The target was the bacterial plasmid maintenance system killer protein.

Target sequence: MIKSFADRDTERLFMGRKSRAIPEQARRRAQVKLAQLNRVESVEELARPPGNRLHKLSGDREGQWSVSINARYRICFLFEDGDAHDVEVTDYH

Starting minibinder sequence: RRRRSRRAKEIRDKLFSIFEQVLKNNPGVRNPKDIARAIFRALSKAGIPVTDSDLERFVRLLESIDKDDDEEDFEEDVSDAFWLFVLDLVDEQ

Predicted starting complex, target first:
Amino acid sequence: MIKSFADRDTERLFMGRKSRAIPEQARRRAQVKLAQLNRVESVEELARPPGNRLHKLSGDREGQWSVSINARYRICFLFEDGDAHDVEVTDYH
Amino acid sequence: RRRRSRRAKEIRDKLFSIFEQVLKNNPGVRNPKDIARAIFRALSKAGIPVTDSDLERFVRLLESIDKDDDEEDFEEDVSDAFWLFVLDLVDEQ
Repeated sequence: MIKSFADRDTERLFMGRKSRAIPEQARRRAQVKLAQLNRVESVEELARPPGNRLHKLSGDREGQWSVSINARYRICFLFEDGDAHDVEVTDYH
Repeated sequence: RRRRSRRAKEIRDKLFSIFEQVLKNNPGVRNPKDIARAIFRALSKAGIPVTDSDLERFVRLLESIDKDDDEEDFEEDVSDAFWLFVLDLVDEQ
């Protein structure tokens, strides 16, 4: 279950409101993947579908997980005890 | 209420395998009702109980997908919708 967001724009996107976190044309896919994140009880459940490209991050985001939205945008988050924290929709760069 | 992660995982794996086979056997089908009916027919044949309400919910998830996208984007969006549907469906009864 999602327990917190890293920023208000990601929270607004999850709530179905207008958001600057992602372009309008990618909004639906982002919302569907956020809904998956809110439903899972283990991070491994996001290994499907393979388009999620689930993996751990390194460097500045070490300890976070990534789920791909498209070629430019991803969902970054911490996952502990069945919950997602600091959920952020962001550019790869 | 109660969740049994091993049995739930087995059911989810079976559901996704059925889904992949349906897409493989119905290439180029873009109509949400046709895709949903093909999947639900296969689920029913495999002995998995689904309701008319489940079918309508899945069709609604598919109706927001851009039918003009290329095949890869369309298949990713359908797969995302199906996985979200599976995560909602496989709460232990």

Every structure and binding outcome described here came from prediction, and none was measured.

The first candidate changed the binder's aspartate 77 to serine, in helix 4, and was far less likely to bind, by the model. Asp77 had formed a salt bridge with the target's Arg29, which the short, neutral serine hardly reached. The binder's neighbouring Glu76 also lost its packing on Arg29 and its bridge to the target's Lys33, so removing the charge seemed to unsettle the surrounding patch.

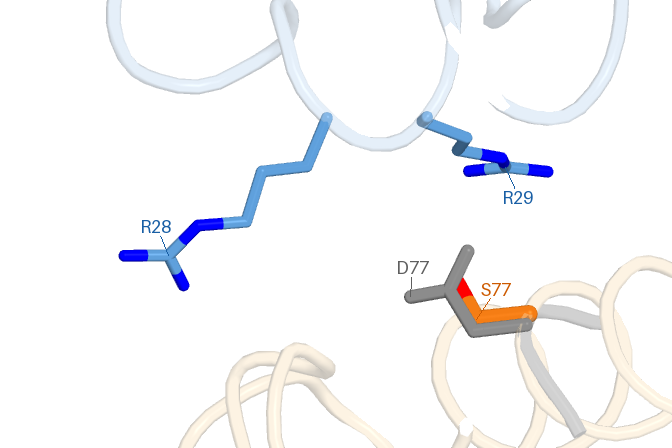
Aspartate 77 to serine near the target's Arg28 and Arg29, with the old side chain gray, the new one orange and target residues blue. Throughout, dashed lines are the polar contacts of just the one model drawn; the description keeps to bonds found in a majority of the models.

Next came aspartate 13 to valine in helix 1, with leucine 87 to arginine in helix 4, and the pair ranked far worse. Valine gave up the salt bridge to the target's Arg48. Leu87 had rested on the target's Gln36, Arg39 and Val40; arginine kept Arg39, hydrogen-bonded to its backbone and paired with Glu45. These new polar contacts apparently did not cover the losses, though neither swap could be blamed separately.

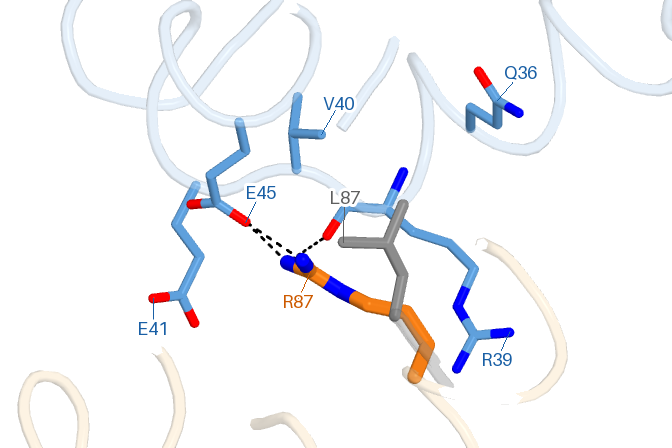
Leucine 87 to arginine, with the target's Gln36, Arg39, Val40, Glu41 and Glu45.

Arginine 3 to asparagine, in the N-terminal loop, combined with leucine 87 to glutamate, was predicted to be very harmful. The model could not place this candidate with confidence. Putting a carboxylate where leucine had packed against the target's Val40 may have been costly, but Arg3, despite having no consistent target contact, could not be excluded.

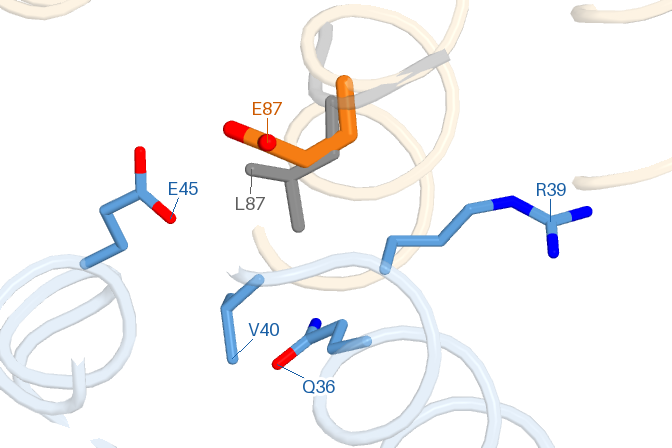
Leucine 87 to glutamate, laid onto the earlier design's pose beside the target's Gln36, Arg39, Val40 and Glu45.

Changing glutamate 76 to aspartate in helix 4 brought a large predicted loss. Glu76 had lain against the target's Arg29 and formed salt bridges with both Arg29 and Lys33, whereas aspartate only grazed Gly51. The charge was the same and the side chain just a methylene shorter, which suggested that reach mattered here.

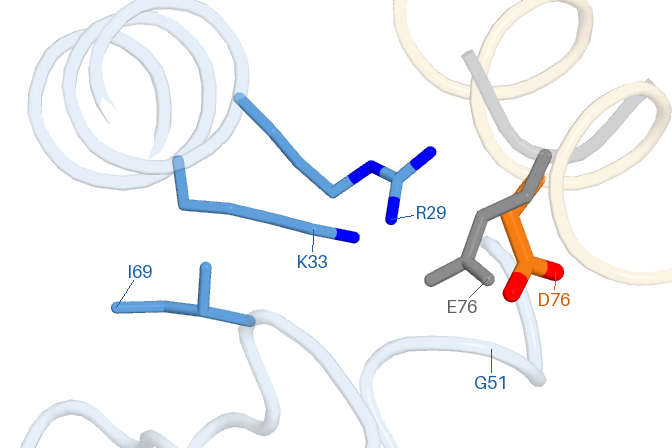
Glutamate 76 to aspartate among the target's Arg29, Lys33, Gly51 and Ile69.

With serine 79 to valine, also in helix 4, the candidate was expected to be a much weaker binder. Ser79 had sat against the target's Pro49, and the variant yielded no reliable binding arrangement. A branched side chain might have crowded the proline or suited the helix poorly, but there were no new contacts to tell these possibilities apart.

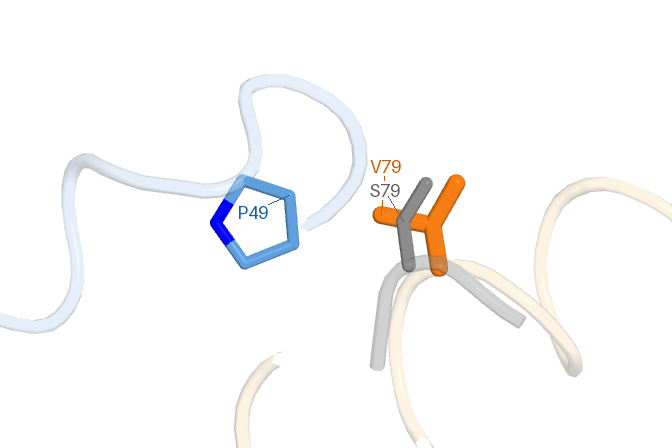
Serine 79 to valine beside the target's Pro49.

Arginine 3 to valine, on its own, ranked far below the baseline. Arg3 had held no steady partner, and valine merely brushed the target's Glu41. Farther off, the binder's Glu76 let go of the target's Arg29. The local contacts did not explain so large a drop, but it showed that position 3 could also have contributed to the earlier asparagine candidate's result.

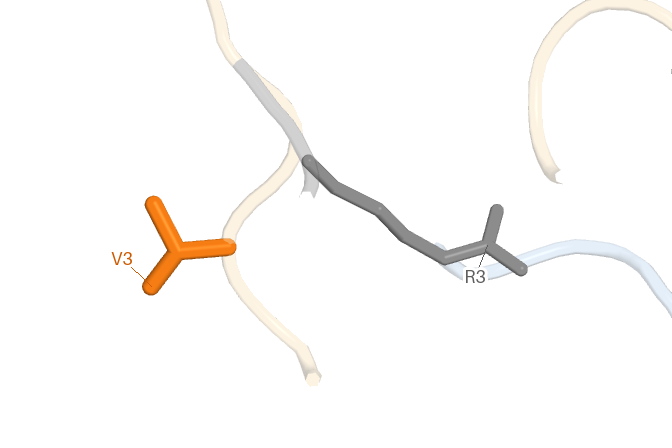
Arginine 3 to valine, with the old binder laid onto the new pose and no target residue near enough to draw.

The swap of glutamate 76 to glutamine was predicted to be harmful. Glutamine still packed on the target's Arg29 and hydrogen-bonded to Lys33, but a neutral amide could not form the salt bridges. The penalty was milder than with aspartate, suggesting that length preserved part of the interaction and charge supplied the rest.

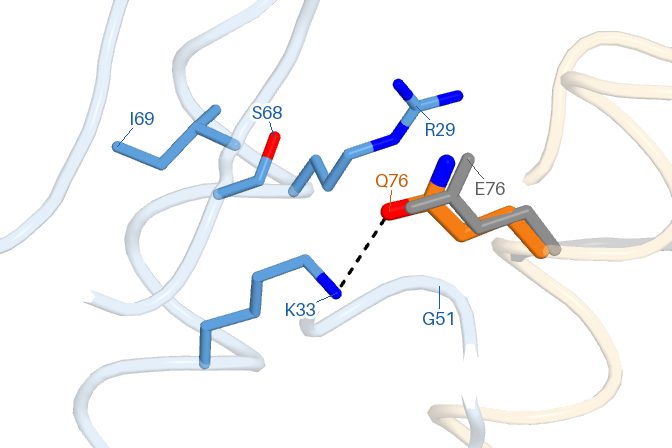
Glutamate 76 to glutamine, with the target's Arg29, Lys33, Gly51, Ser68 and Ile69.

Another candidate paired glutamate 76 to aspartate with aspartate 80 to tyrosine, a helical turn apart, and the predicted loss was large. Asp76 again fell short of the target's basic residues. Tyrosine spread across the target's Val32, Lys33, Pro49 and Asn52 and made hydrogen bonds, but gave up Asp80's salt bridge to Lys33. The binder shifted, and its Arg12 lost the target's Glu45. Since Asp76 alone had already ranked far worse, this showed only that tyrosine did not rescue it.

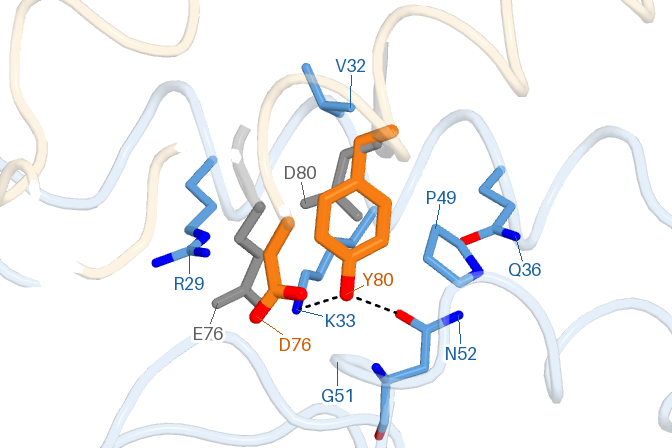
Aspartate 80 to tyrosine and glutamate 76 to aspartate, near the target's Arg29, Val32, Lys33, Pro49 and Asn52.

Aspartate 77 to glutamine left the design less likely to bind, by the model. Glutamine lay against the target's Arg29 in place of the salt bridge, while the binder's Glu76 traded the target's Lys33 for Arg53. The retained packing may explain why it cost less than serine, but both neutral replacements pointed to a need for negative charge.

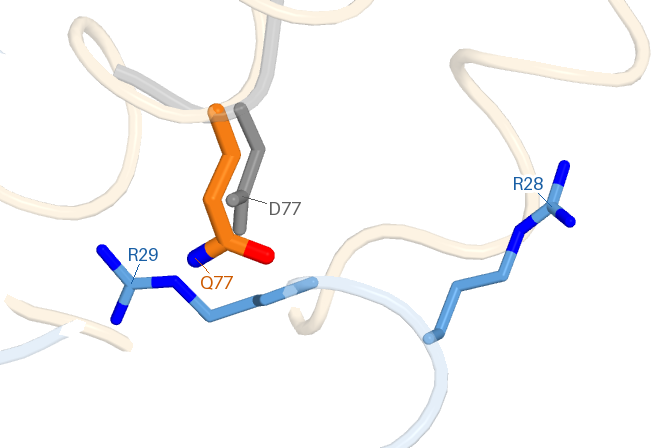
Aspartate 77 to glutamine, facing the target's Arg28 and Arg29.

Arginine 3 to glutamate, together with phenylalanine 16 to leucine in helix 1, ranked much worse. Phe16 had covered the target's Arg48 and Pro49, but the variant could not be confidently positioned, leaving nothing to compare. Every candidate lacking Arg3 had now dropped sharply, so the result could not be pinned on leucine.

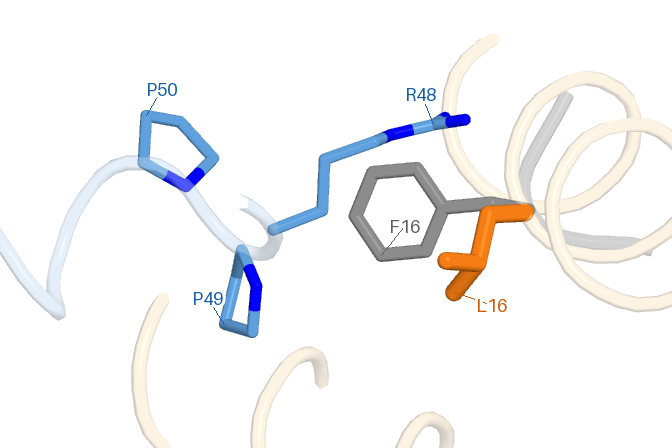
Phenylalanine 16 to leucine, with the target's Arg48, Pro49 and Pro50.

Changing tryptophan 83 to phenylalanine in helix 4 was predicted to be helpful. Trp83 had packed on the target's Gln36, Arg48 and Pro49 and hydrogen-bonded to the backbone of Glu45 and Arg48. Phenylalanine gave up those bonds but kept the packing and extended it to Val40, Glu45 and Leu46, suggesting that the smaller, nonpolar ring seated better. The binder's Glu20 also gained a salt bridge to the target's Arg48, although Leu87 lost some packing. This candidate became the baseline.

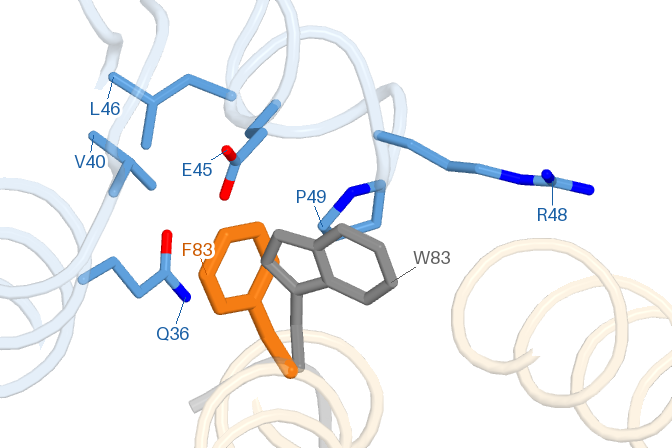
Tryptophan 83 to phenylalanine amid the target's Gln36, Val40, Glu45, Leu46, Arg48 and Pro49.

On that background, arginine 4 to lysine in the N-terminal loop and glutamate 20 to lysine in helix 1 were expected to give a far weaker binder. Arg4 had hydrogen-bonded to the backbone of the target's Arg39 and formed salt bridges with Glu41 and Glu45, while Glu20 had paired with Arg48. Neither lysine found a stable partner. Lysine lacks arginine's broad hydrogen-bonding group, and at position 20 it put like charge near Arg48, so either swap could have been responsible.

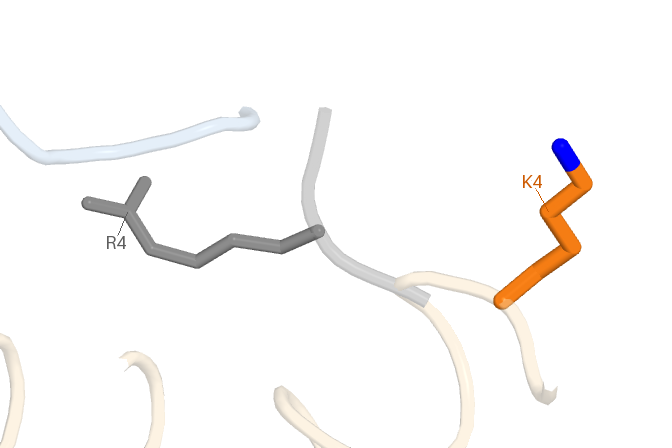
Arginine 4 to lysine, shown with the old binder laid onto the new pose, where no target residue is close enough to appear.

Glutamate 76 to leucine ranked worse than the baseline. Leucine kept the packing on the target's Gly51 that glutamate made in this background, but lost Arg29 and Lys33. The binder's Ile65 and Leu84 picked up the target's Val32, apparently without compensating. As with aspartate and glutamine, the likely problem was the absence of a carboxylate able to reach the basic pair.

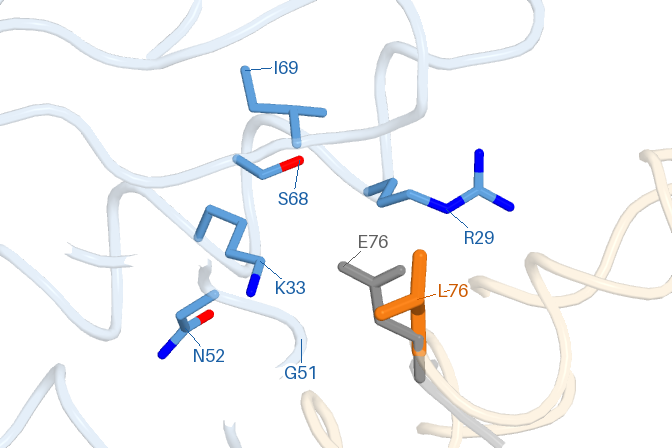
Glutamate 76 to leucine, near the target's Arg29, Lys33, Gly51 and Asn52.

Phenylalanine 16 to leucine with serine 17 to aspartate, adjacent in helix 1, produced a predicted gain. Leucine stayed on the target's Arg48 while releasing Pro49, and aspartate turned serine's hydrogen bond to Arg48 into a salt bridge. The binder's Leu84 also settled onto the target's Val32. More negative charge around Arg48 was a plausible reason, though neither swap was tested alone. Leu16 was at least tolerated here, which cast further suspicion on Glu3 in the earlier pairing. Both swaps joined Phe83 in the baseline.

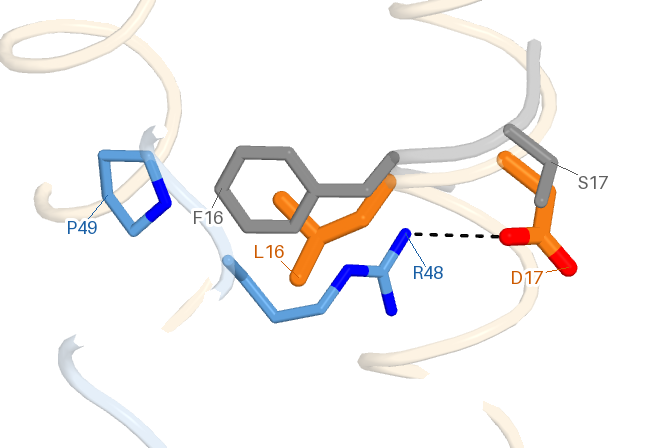
Phenylalanine 16 to leucine and serine 17 to aspartate, beside the target's Arg48 and Pro49.

A candidate carrying aspartate 13 to tyrosine in helix 1 and aspartate 73 to glutamate in helix 4 was expected to be a weaker binder. Tyrosine lost the salt bridge to the target's Arg48 and only skimmed it and Glu45. Glu73 kept the bridge to the target's Arg29, but not the packing or backbone hydrogen bond that Asp73 had made. Either loss could have mattered.

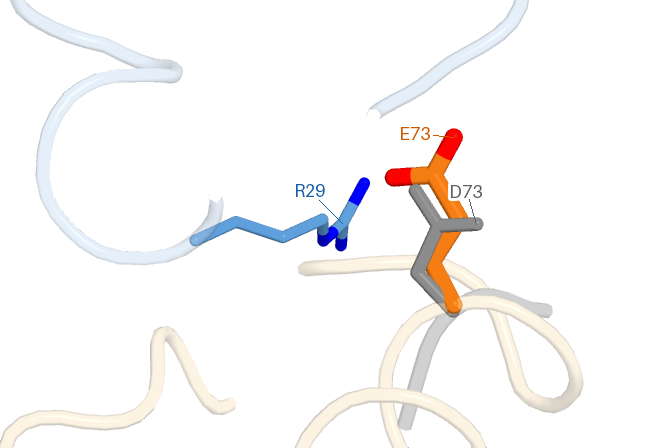
Aspartate 73 to glutamate, opposite the target's Arg29.

Serine 64 to proline, in helix 3, was predicted to be harmless, ranking about level with the baseline. Serine had made only glancing contact with the target's Arg28, and proline packed against it. The binder's Glu72 gained a salt bridge to the target's Arg53, and Glu76 returned to Arg29. These additions brought no clear advantage, and the swap was not kept.

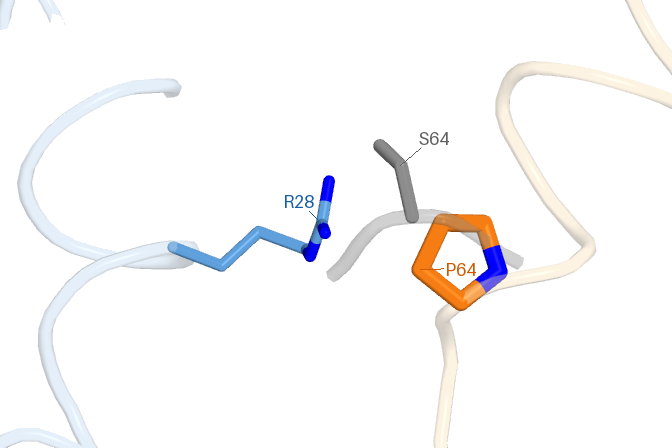
Serine 64 to proline next to the target's Arg28.

The best design therefore carried tryptophan 83 to phenylalanine, phenylalanine 16 to leucine and serine 17 to aspartate. It ranked better than the start, and its interface was confidently predicted.

Final sequence: RRRRSRRAKEIRDKLLDIFEQVLKNNPGVRNPKDIARAIFRALSKAGIPVTDSDLERFVRLLESIDKDDDEEDFEEDVSDAFFLFVLDLVDEQ

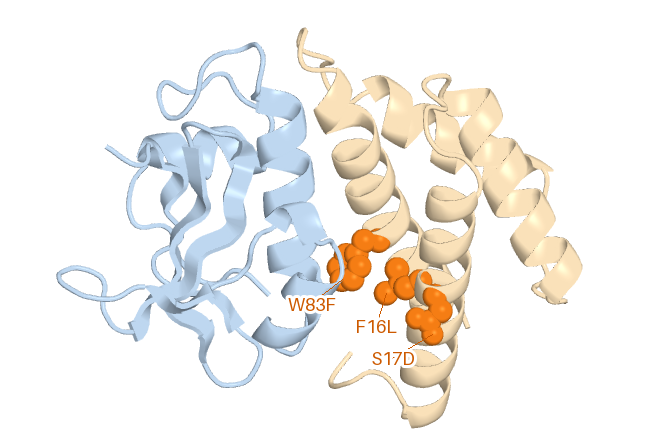
The final complex, with the target pale blue, the binder pale orange and side chains that differ from the start as orange spheres.

For this target, the predictions favored a nonpolar core ringed by matched charges. Binder helix 4 supplied the core, with Phe83, preferred over tryptophan, against the target's Gln36, Val40, Glu45 and Pro49, Leu84 on Val32, Ala35 and Gln36, and Leu87 on Arg39. The same helix offered acids to the target's basic face: Asp73 and Asp77 to Arg29, Glu76 and Asp80 to Lys33, and Asp88 and Asp91 to Arg39. Position 76 called for glutamate's length and charge together, and position 77 for an acid. On helix 1, Asp13, Asp17, Glu20 and Leu16 surrounded the target's Arg48, while the binder's Arg1, Arg4 and Arg12 met the acidic patch of Glu41 and Glu45.

The predictions argued against neutralizing positions 76 or 77, shortening Glu76, putting valine at 79, or replacing Arg3, even though that residue had no steady contact. Charge at 87, loss of the acid at 13, and lysine at 4 or 20 also looked unfavorable, but were seen only in paired swaps. Added contacts elsewhere generally did not make up for a lost salt bridge to the target's Arg29, Lys33 or Arg48.